Side-chain changes in a nanobody designed against the UPF0235 protein IPM54_15470

The target is the UPF0235 protein IPM54_15470 from Polyangiaceae, possibly a single domain of it: MSQPPNSLPGEWDRLEVSERAGAVRFSVHVRPRSSRSAIIGVRDGSLDVALTSPPAEGAANDELRKLLARAFEVTRRDVNIIVGLASRSKLIEINGITPALVRELLSKAKR

The starting binder is a nanobody, numbered sequentially along its chain: QVQLVESGGGLVQAGGSLRLACIASGRTSSIDLVAWFRQAPGKEREFVAAISWDGDFTYYGESVKGRFTISRDNAKNTVYLQMNRLKPEDTAVYFCAAVEKGRRGSDENTLFDFWGQGTQVTVSS

Here is the predicted structure of the unmutated complex.
Amino acid sequence: MSQPPNSLPGEWDRLEVSERAGAVRFSVHVRPRSSRSAIIGVRDGSLDVALTSPPAEGAANDELRKLLARAFEVTRRDVNIIVGLASRSKLIEINGITPALVRELLSKAKR
Amino acid sequence: QVQLVESGGGLVQAGGSLRLACIASGRTSSIDLVAWFRQAPGKEREFVAAISWDGDFTYYGESVKGRFTISRDNAKNTVYLQMNRLKPEDTAVYFCAAVEKGRRGSDENTLFDFWGQGTQVTVSS
Repeated sequence: MSQPPNSLPGEWDRLEVSERAGAVRFSVHVRPRSSRSAIIGVRDGSLDVALTSPPAEGAANDELRKLLARAFEVTRRDVNIIVGLASRSKLIEINGITPALVRELLSKAKR
Repeated sequence: QVQLVESGGGLVQAGGSLRLACIASGRTSSIDLVAWFRQAPGKEREFVAAISWDGDFTYYGESVKGRFTISRDNAKNTVYLQMNRLKPEDTAVYFCAAVEKGRRGSDENTLFDFWGQGTQVTVSS
């Protein structure tokens, strides 16, 4: 069984992540009206995310919570949009996870 | 039990600079995050910038990124917003707001418990 290539060193390290007791914070940039709901990579220190929803804040925000909860193996209640409800750029807080685990889970993430 | 007071607002010409201060008092050890918001007449409140009370995390709204800098002076319990290259569209009442440690909420409308009274910034062309 081949191990995955180490093709992403530096990409996930470029994500700016802060920690507070039992939670992490990072920013997300949303690409709306995409063909798939997926984590794309890192853009200017932010997590770059594709969503299928139009840019209307309610539907896109629900889809974002779902995507992040699955990717980081937490519940949707653990995913908070601290600021940016009506913006493609959002500040996210995820409870129950560490910066190290964030980077580990992102490095495992495939389409 | 936390009070926030803004200062430093005023009238400034386009291209100029202004520094706002948000002075916290009361149980300041309970503060997790401080943010600046602004609201122009007839518009919805807009997020400007945020800083962690105890760490180095900062985050900026898209319209101010590269022009504004948020910072903190631990000794003075004060958060600053340095606003450079000001434009007429930056004209608004600026509010600071704080989130308590341990606060649970789903979004910006439910997370911020403490708000200042606001300070007017007017940028003339």

All structures and all changes in binding described here are computed, not measured.

The first candidate carries F112L in CDR3, where the phenylalanine rests against the target's V83. For this variant, the predicted strength of binding stays about the same, and the starting design remains the current lead. The leucine finds no lasting contact, and the binder shifts. Its Y59 leaves the target's S27 and V83, while its E62 forms a salt bridge with the target's R43. The gains and losses may roughly cancel.

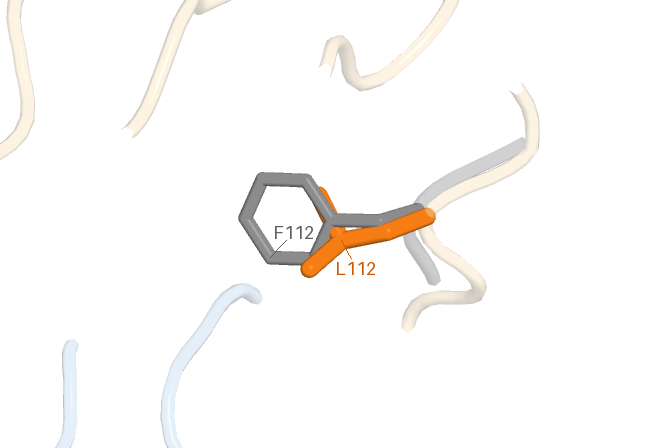
F112L with the old binder laid onto the new pose, the old side chain gray, the new one orange and no target residue (blue in close-ups) near enough to be drawn. Only one of the repeated predictions is pictured each time, with dashes for its possible hydrogen bonds; the discussion ignores those that don't recur across predictions.

The next candidate is Y59F/S106G. In CDR2, Y59 lies against the target's S27, V83 and L91 and hydrogen-bonds to the K90 backbone. In CDR3, S106 bonds through its backbone to the target's R65 and I81. With these changes the model predicts tighter binding, and the candidate becomes the current lead. F59 keeps the tyrosine's packing and extends it to the target's S89 and K90, while G106 only grazes N80, I81 and I82. A ring without a hydroxyl may fit this partly nonpolar strand surface better, though either change could be responsible.

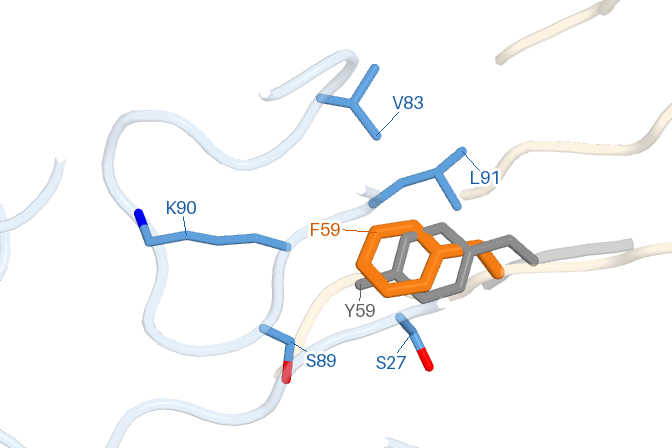
Y59F beside the target's S27, V83, S89, K90 and L91.

F59Y/E108R puts the hydroxyl back on that ring and reverses a charge in CDR3. E108 packs against the target's V83 and L85 and hydrogen-bonds to the backbone of I82, G84 and L85. According to the model, the pair greatly diminishes binding. The pose moves, Y59 packs only against the target's S27 and L91, and R108 merely brushes L85. A carboxylate can accept hydrogen bonds from backbone amides and an arginine side chain cannot, which may explain part of the loss.

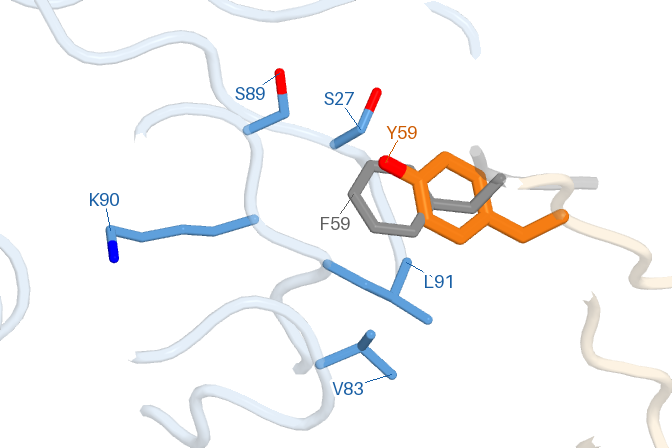
F59Y with the target's S27, V83, S89, K90 and L91.

D56L/N109Q alters a CDR2 aspartate with no regular partner and a CDR3 asparagine at the fringe of the target's L85. Against the current lead, it is predicted to be a poorer binder. L56 also has no partner, while Q109 now packs against the target's L85. The contacts do not explain the decline.

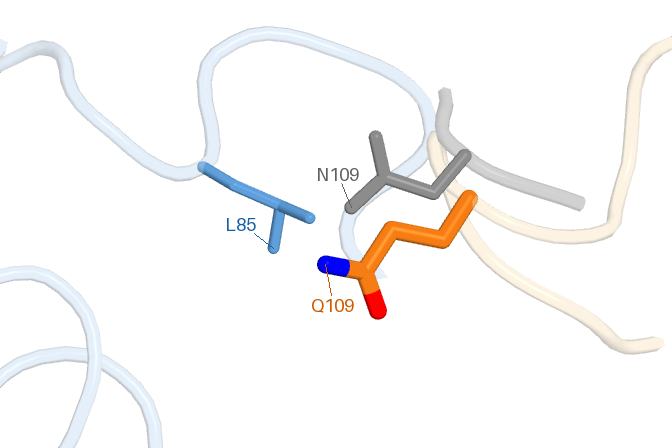
N109Q next to the target's L85.

F59M replaces the ring that spans the target's S27, V83, S89, K90 and L91 with a flexible chain. The variant shows a loss of predicted affinity. Methionine misses S27 but reaches the rest of the patch. Being nonpolar is apparently not enough here, and a flat, rigid ring probably covers the strands better.

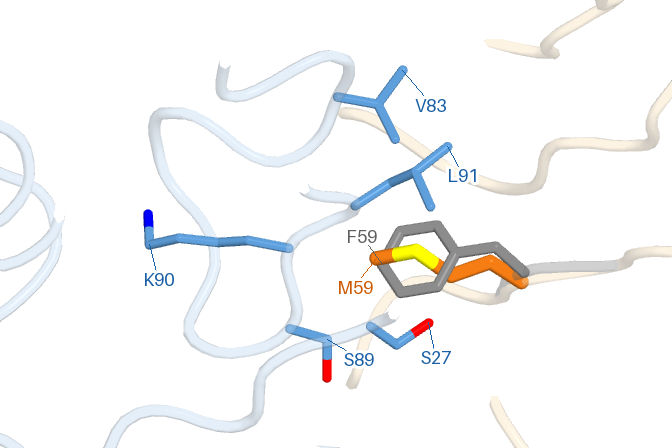
F59M against the target's S27, V83, S89, K90 and L91.

K101Y removes a CDR3 positive charge that sits close to another, the target's R20. Computed affinity is essentially maintained, and the current lead keeps its lysine. The tyrosine only skims the target's A21, so any repulsion it relieves seems to matter little.

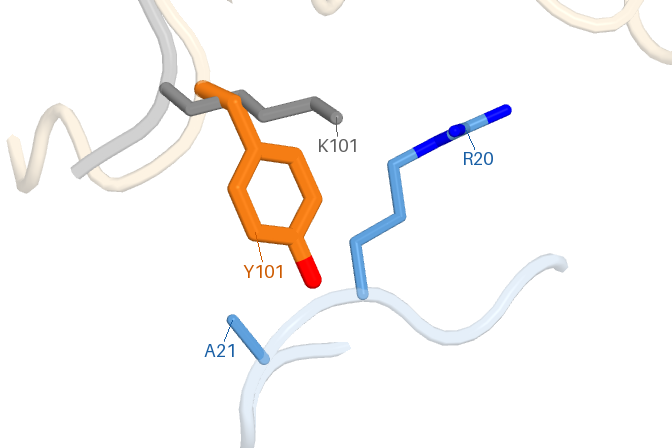
K101Y near the target's R20 and A21.

R104L/L111W makes two changes in CDR3. R104 forms a salt bridge with the target's E93 and hydrogen-bonds to N95 and the A21 backbone, while L111 leans on the target's I82. For this variant, the predicted strength of binding shrinks. W111 still packs against I82, but L104 has only glancing contacts. The loss of the arginine's polar bonds is a plausible cause, although the bulkier tryptophan may contribute.

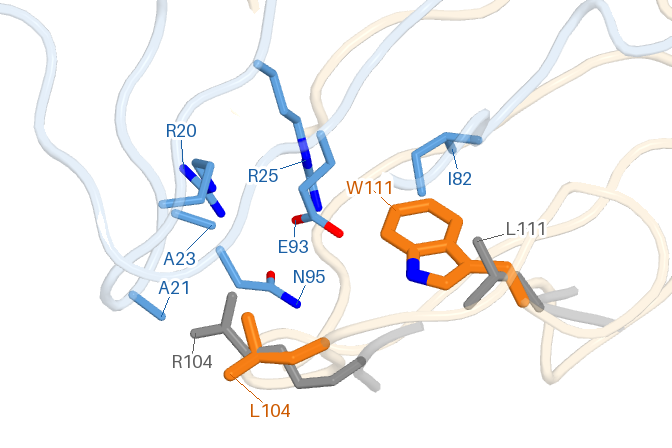
R104L/L111W with target residues including A21, I82, E93 and N95.

L33D/R104N replaces the same arginine along with a CDR1 leucine that lightly touches the target's R25 and I82. If we introduce this pair, we can expect much looser binding. N104 has no steady partner. D33 forms a salt bridge with the target's R25, but the binder's D32 loses its own bridge to that residue. The new acid thus appears to displace an existing interaction, while nothing replaces the bonds of R104.

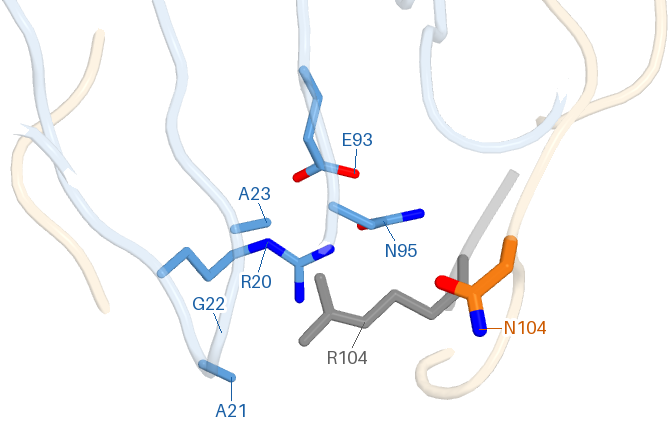
R104N with target residues including A21, E93 and N95.

G106L adds a side chain where CDR3 passes lightly over the target's N80, I81 and I82. From what the model says, it likely diminishes binding. L106 makes a backbone hydrogen bond with the target's I81, as the original serine did, but its side chain gains no packing. Glycine's small size or backbone freedom may be worth more than that bond.

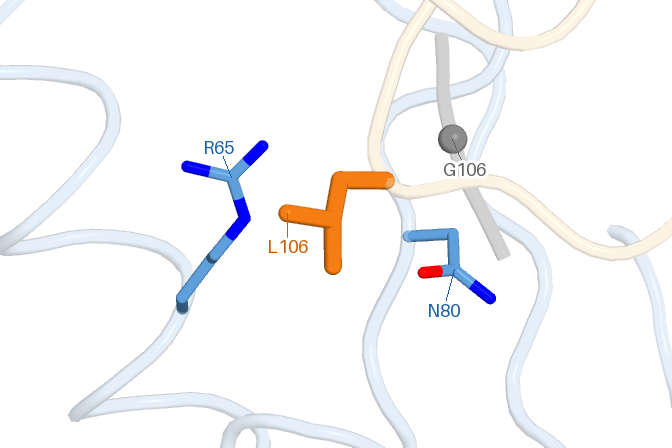
G106L near the target's R65 and N80.

D107L/E108M swaps neighboring CDR3 acids for nonpolar residues. D107 packs against the target's L85, and E108 grips the stretch from I82 to L85. The pair is predicted to leave a far poorer binder than the current lead. L107 has no stable contact, and M108 only brushes the target's I82 and L85. Despite its nonpolar side chains, this stretch seems to need a partner that can bond to its backbone.

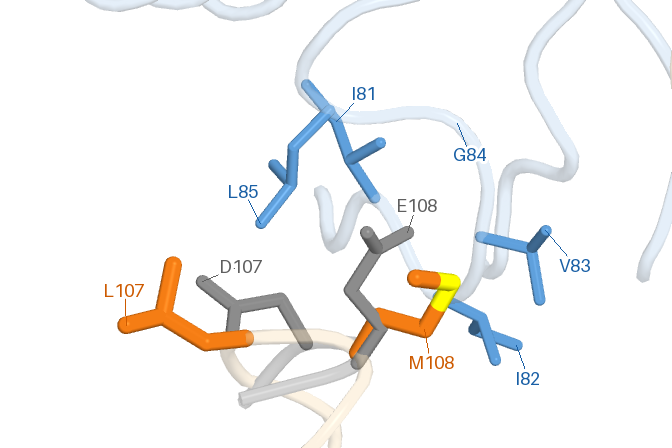
D107L/E108M along the target's I81 to L85.

D32E/D107S lengthens the CDR1 acid that bridges to the target's R20 and R25, and puts serine in place of the aspartate beside the target's L85. The result is a large loss of predicted affinity. Yet E32 keeps the salt bridges and S107 still packs against L85, so the contacts offer no explanation.

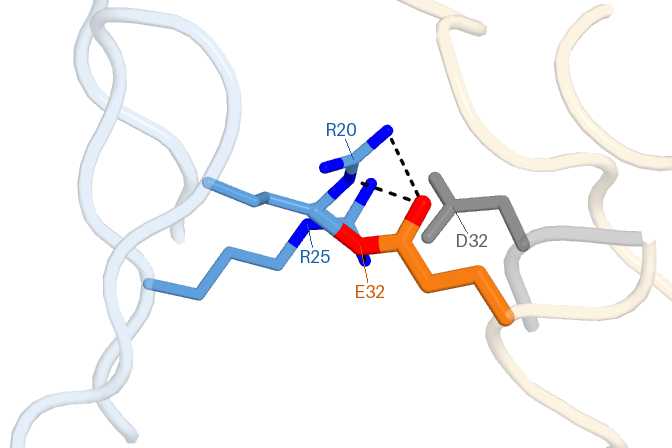
D32E with the target's R20 and R25.

D56E/F57L changes adjacent CDR2 residues. D56 has no consistent contact, and F57 lies on the target's S18, F26 and L91. Computed affinity improves, and this candidate becomes the current lead. E56 still has no partner, while L57 packs against the target's S18, R25 and L91. Elsewhere, the binder's L33 settles on the target's I82 and its R104 gains a salt bridge with the target's D78. The smaller leucine may let the binder seat better, but its effect cannot be separated from that of D56E.

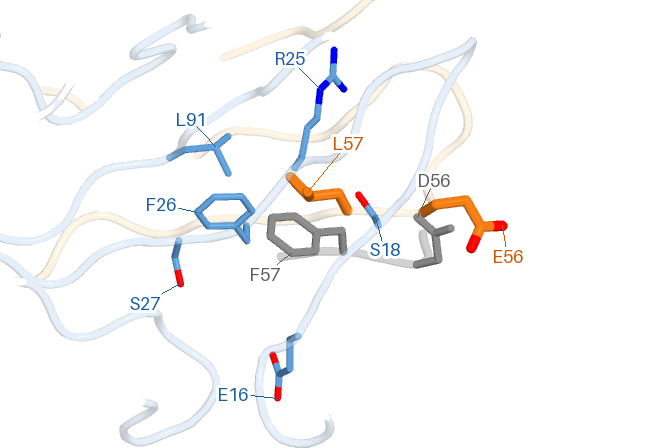
D56E/F57L with target residues including S18, R25, F26 and L91.

F59N puts a short polar side chain in place of the ring over the target's S27, V83, S89, K90 and L91. For this variant, the predicted strength of binding falls sharply. N59 hydrogen-bonds to S27 but packs only against L91. The pose shifts, and the binder's L57 comes away from the target's L91. As with methionine, broad coverage by a ring appears hard to replace.

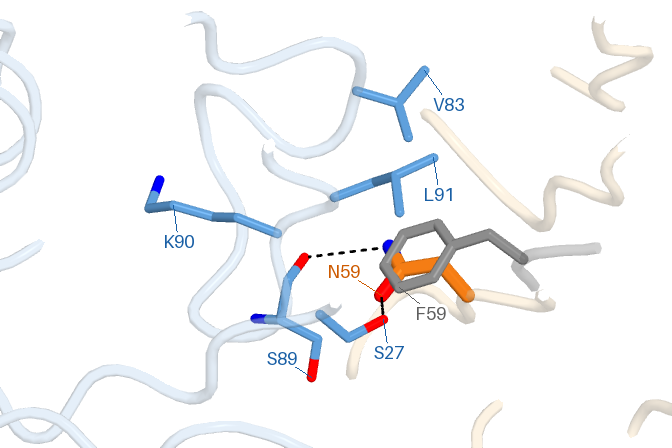
F59N beside the target's S27, V83, S89, K90 and L91.

L57N/G105P changes the leucine on the target's S18, R25 and L91, together with a CDR3 glycine whose backbone bonds to the target's R77 and N80. If we introduce both, the prediction is much looser binding. The model cannot place this binder with confidence, so its contacts are unknown. Proline restricts the backbone and lacks an amide hydrogen, and asparagine offers less nonpolar surface than leucine. Either could be at fault.

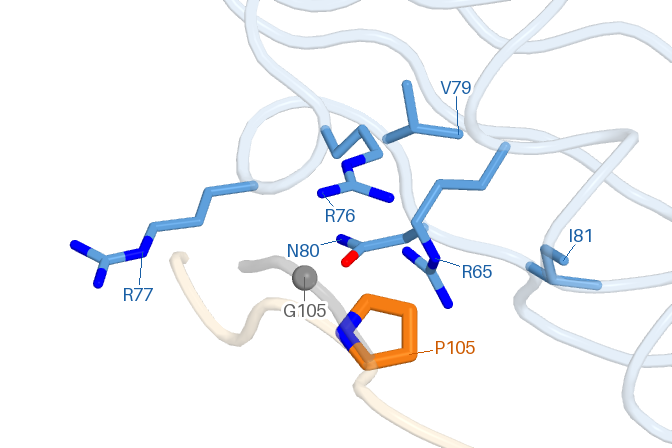
G105P, with the variant laid onto the earlier design's pose, near target residues including R77 and N80.

F112E places a charge where the phenylalanine now touches the target's I82 and V83. The model indicates that it greatly diminishes binding. E112 makes no lasting contact, and the binder shifts, its F59 leaving the target's V83 and S89. Leucine also lost contact here, yet was tolerated in the starting design. The trouble may therefore lie in bringing a charge to a nonpolar spot more than in losing the ring.

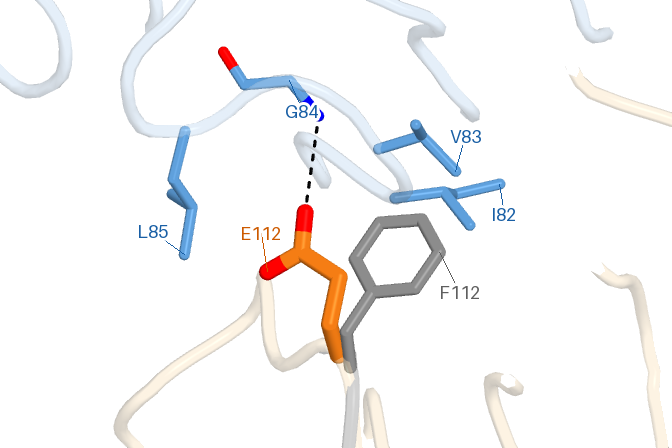
F112E, with the old binder laid onto the new pose, beside the target's I82 to L85.

S52E replaces a CDR2 serine that just reaches the target's R25. It is predicted to give a better binder, and it becomes the current lead. E52 forms salt bridges with the target's R20 and R25, packs against R20 and hydrogen-bonds to S18. Glutamate seems to have the length and charge to engage these arginines. Unlike D33 earlier, it does so while the binder's D32 keeps its own salt bridges.

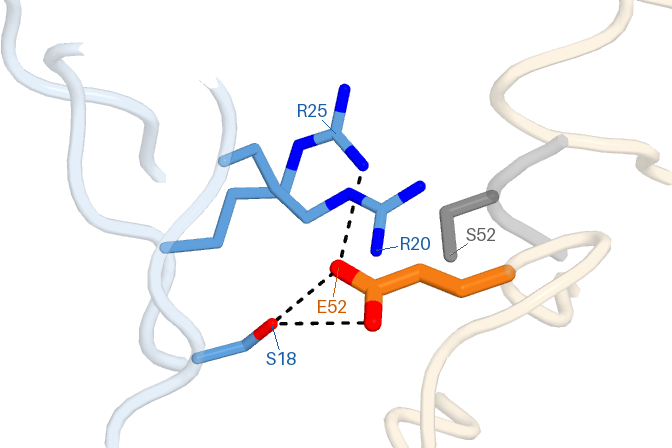
S52E with the target's S18, R20 and R25.

D32Q neutralizes the aspartate that pairs with the target's R20 and R25 but also lies near its acidic E93. This variant loses predicted affinity. Q32 makes only a hydrogen bond to R25, and the binder's E52 loses its hold on the target's R20. Attraction to the arginines probably outweighs any repulsion from E93.

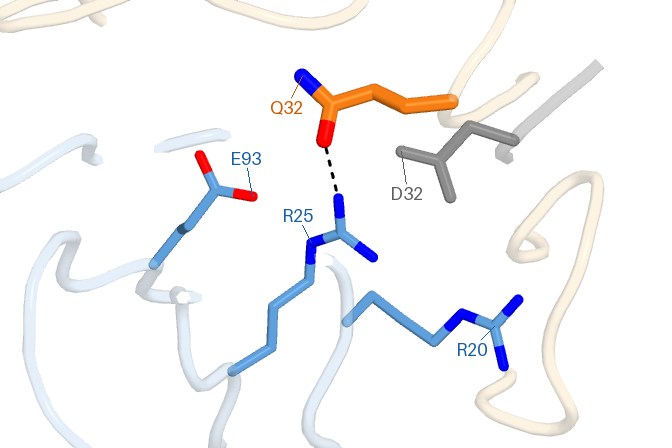
D32Q among the target's R20, R25 and E93.

G106H/D107L changes the glycine whose backbone now bonds to the target's N80 and the aspartate against the target's L85. Computed affinity worsens. H106 packs against the target's R65, L107 only grazes I81, and the binder's E108 loses its backbone bond with the target's I82. The larger residues may pull CDR3 out of line with this strand.

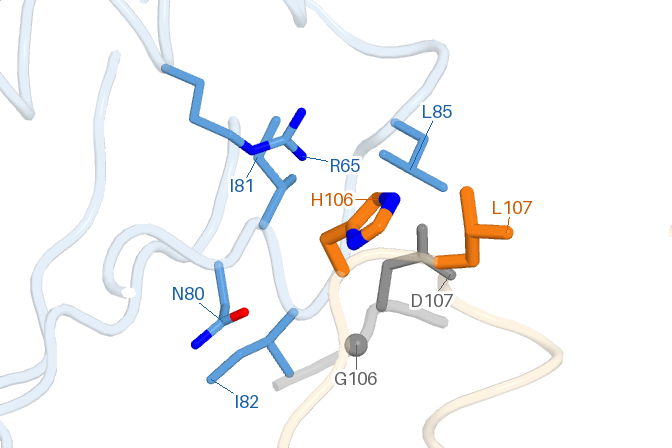
G106H/D107L with the target's R65, N80, I81, I82 and L85.

D54Y/D107M replaces a CDR2 aspartate that bridges to the target's R20, along with the aspartate against the target's L85. For this variant, the predicted strength of binding drops steeply. Y54 scarcely reaches R20, and the binder's E52 loses that arginine too. M107 packs against the target's N61 and L85, but the binder's E108 again gives up its backbone bond with I82. Disruption at either site could account for the result.

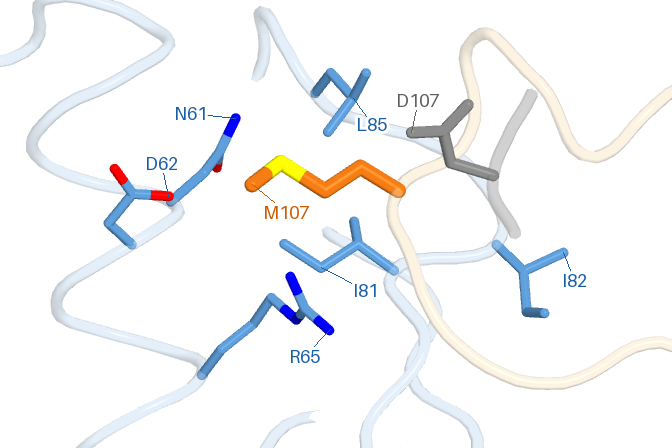
D107M with target residues including N61, I82 and L85.

The best design overall carries S52E/D56E/F57L/Y59F/S106G. It is predicted to bind far better than the starting nanobody, and the model is confident of its interface.

Its sequence is: QVQLVESGGGLVQAGGSLRLACIASGRTSSIDLVAWFRQAPGKEREFVAAIEWDGELTFYGESVKGRFTISRDNAKNTVYLQMNRLKPEDTAVYFCAAVEKGRRGGDENTLFDFWGQGTQVTVSS

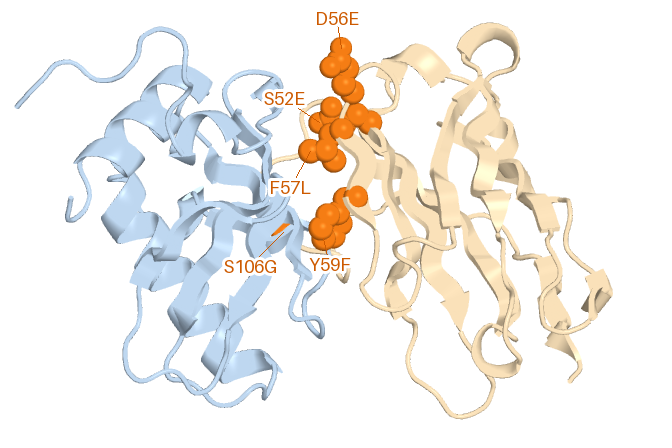
The final complex, with the target pale blue, the binder pale orange and the side chains that differ from the start shown as orange spheres.

Against this target, the predictions favor acidic side chains around its R20 and R25, supplied by the binder's D32, E52 and D54. Placement seems to matter as much as charge, since an acid at 33 took R25 from its neighbor. On the strand surface around the target's V83 and L91, they favor phenylalanine at binder position 59 over methionine or asparagine, with leucine suitable at 57. The binder's F47, L111 and F112 add nonpolar cover over the target's I82 and V83, where a charge at 112 is best avoided.

Along the target's N80 to L85, the predictions favor a CDR3 that can bond to the backbone, with glycine rather than a bulky residue at 106 and glutamate at 108. Every candidate that replaced the binder's R104, G105, D107 or E108 fared worse, though always with a second change, so keeping them is prudent even if their individual worth is unproven. Extra nonpolar bulk in place of these polar and flexible residues brought no predicted gain.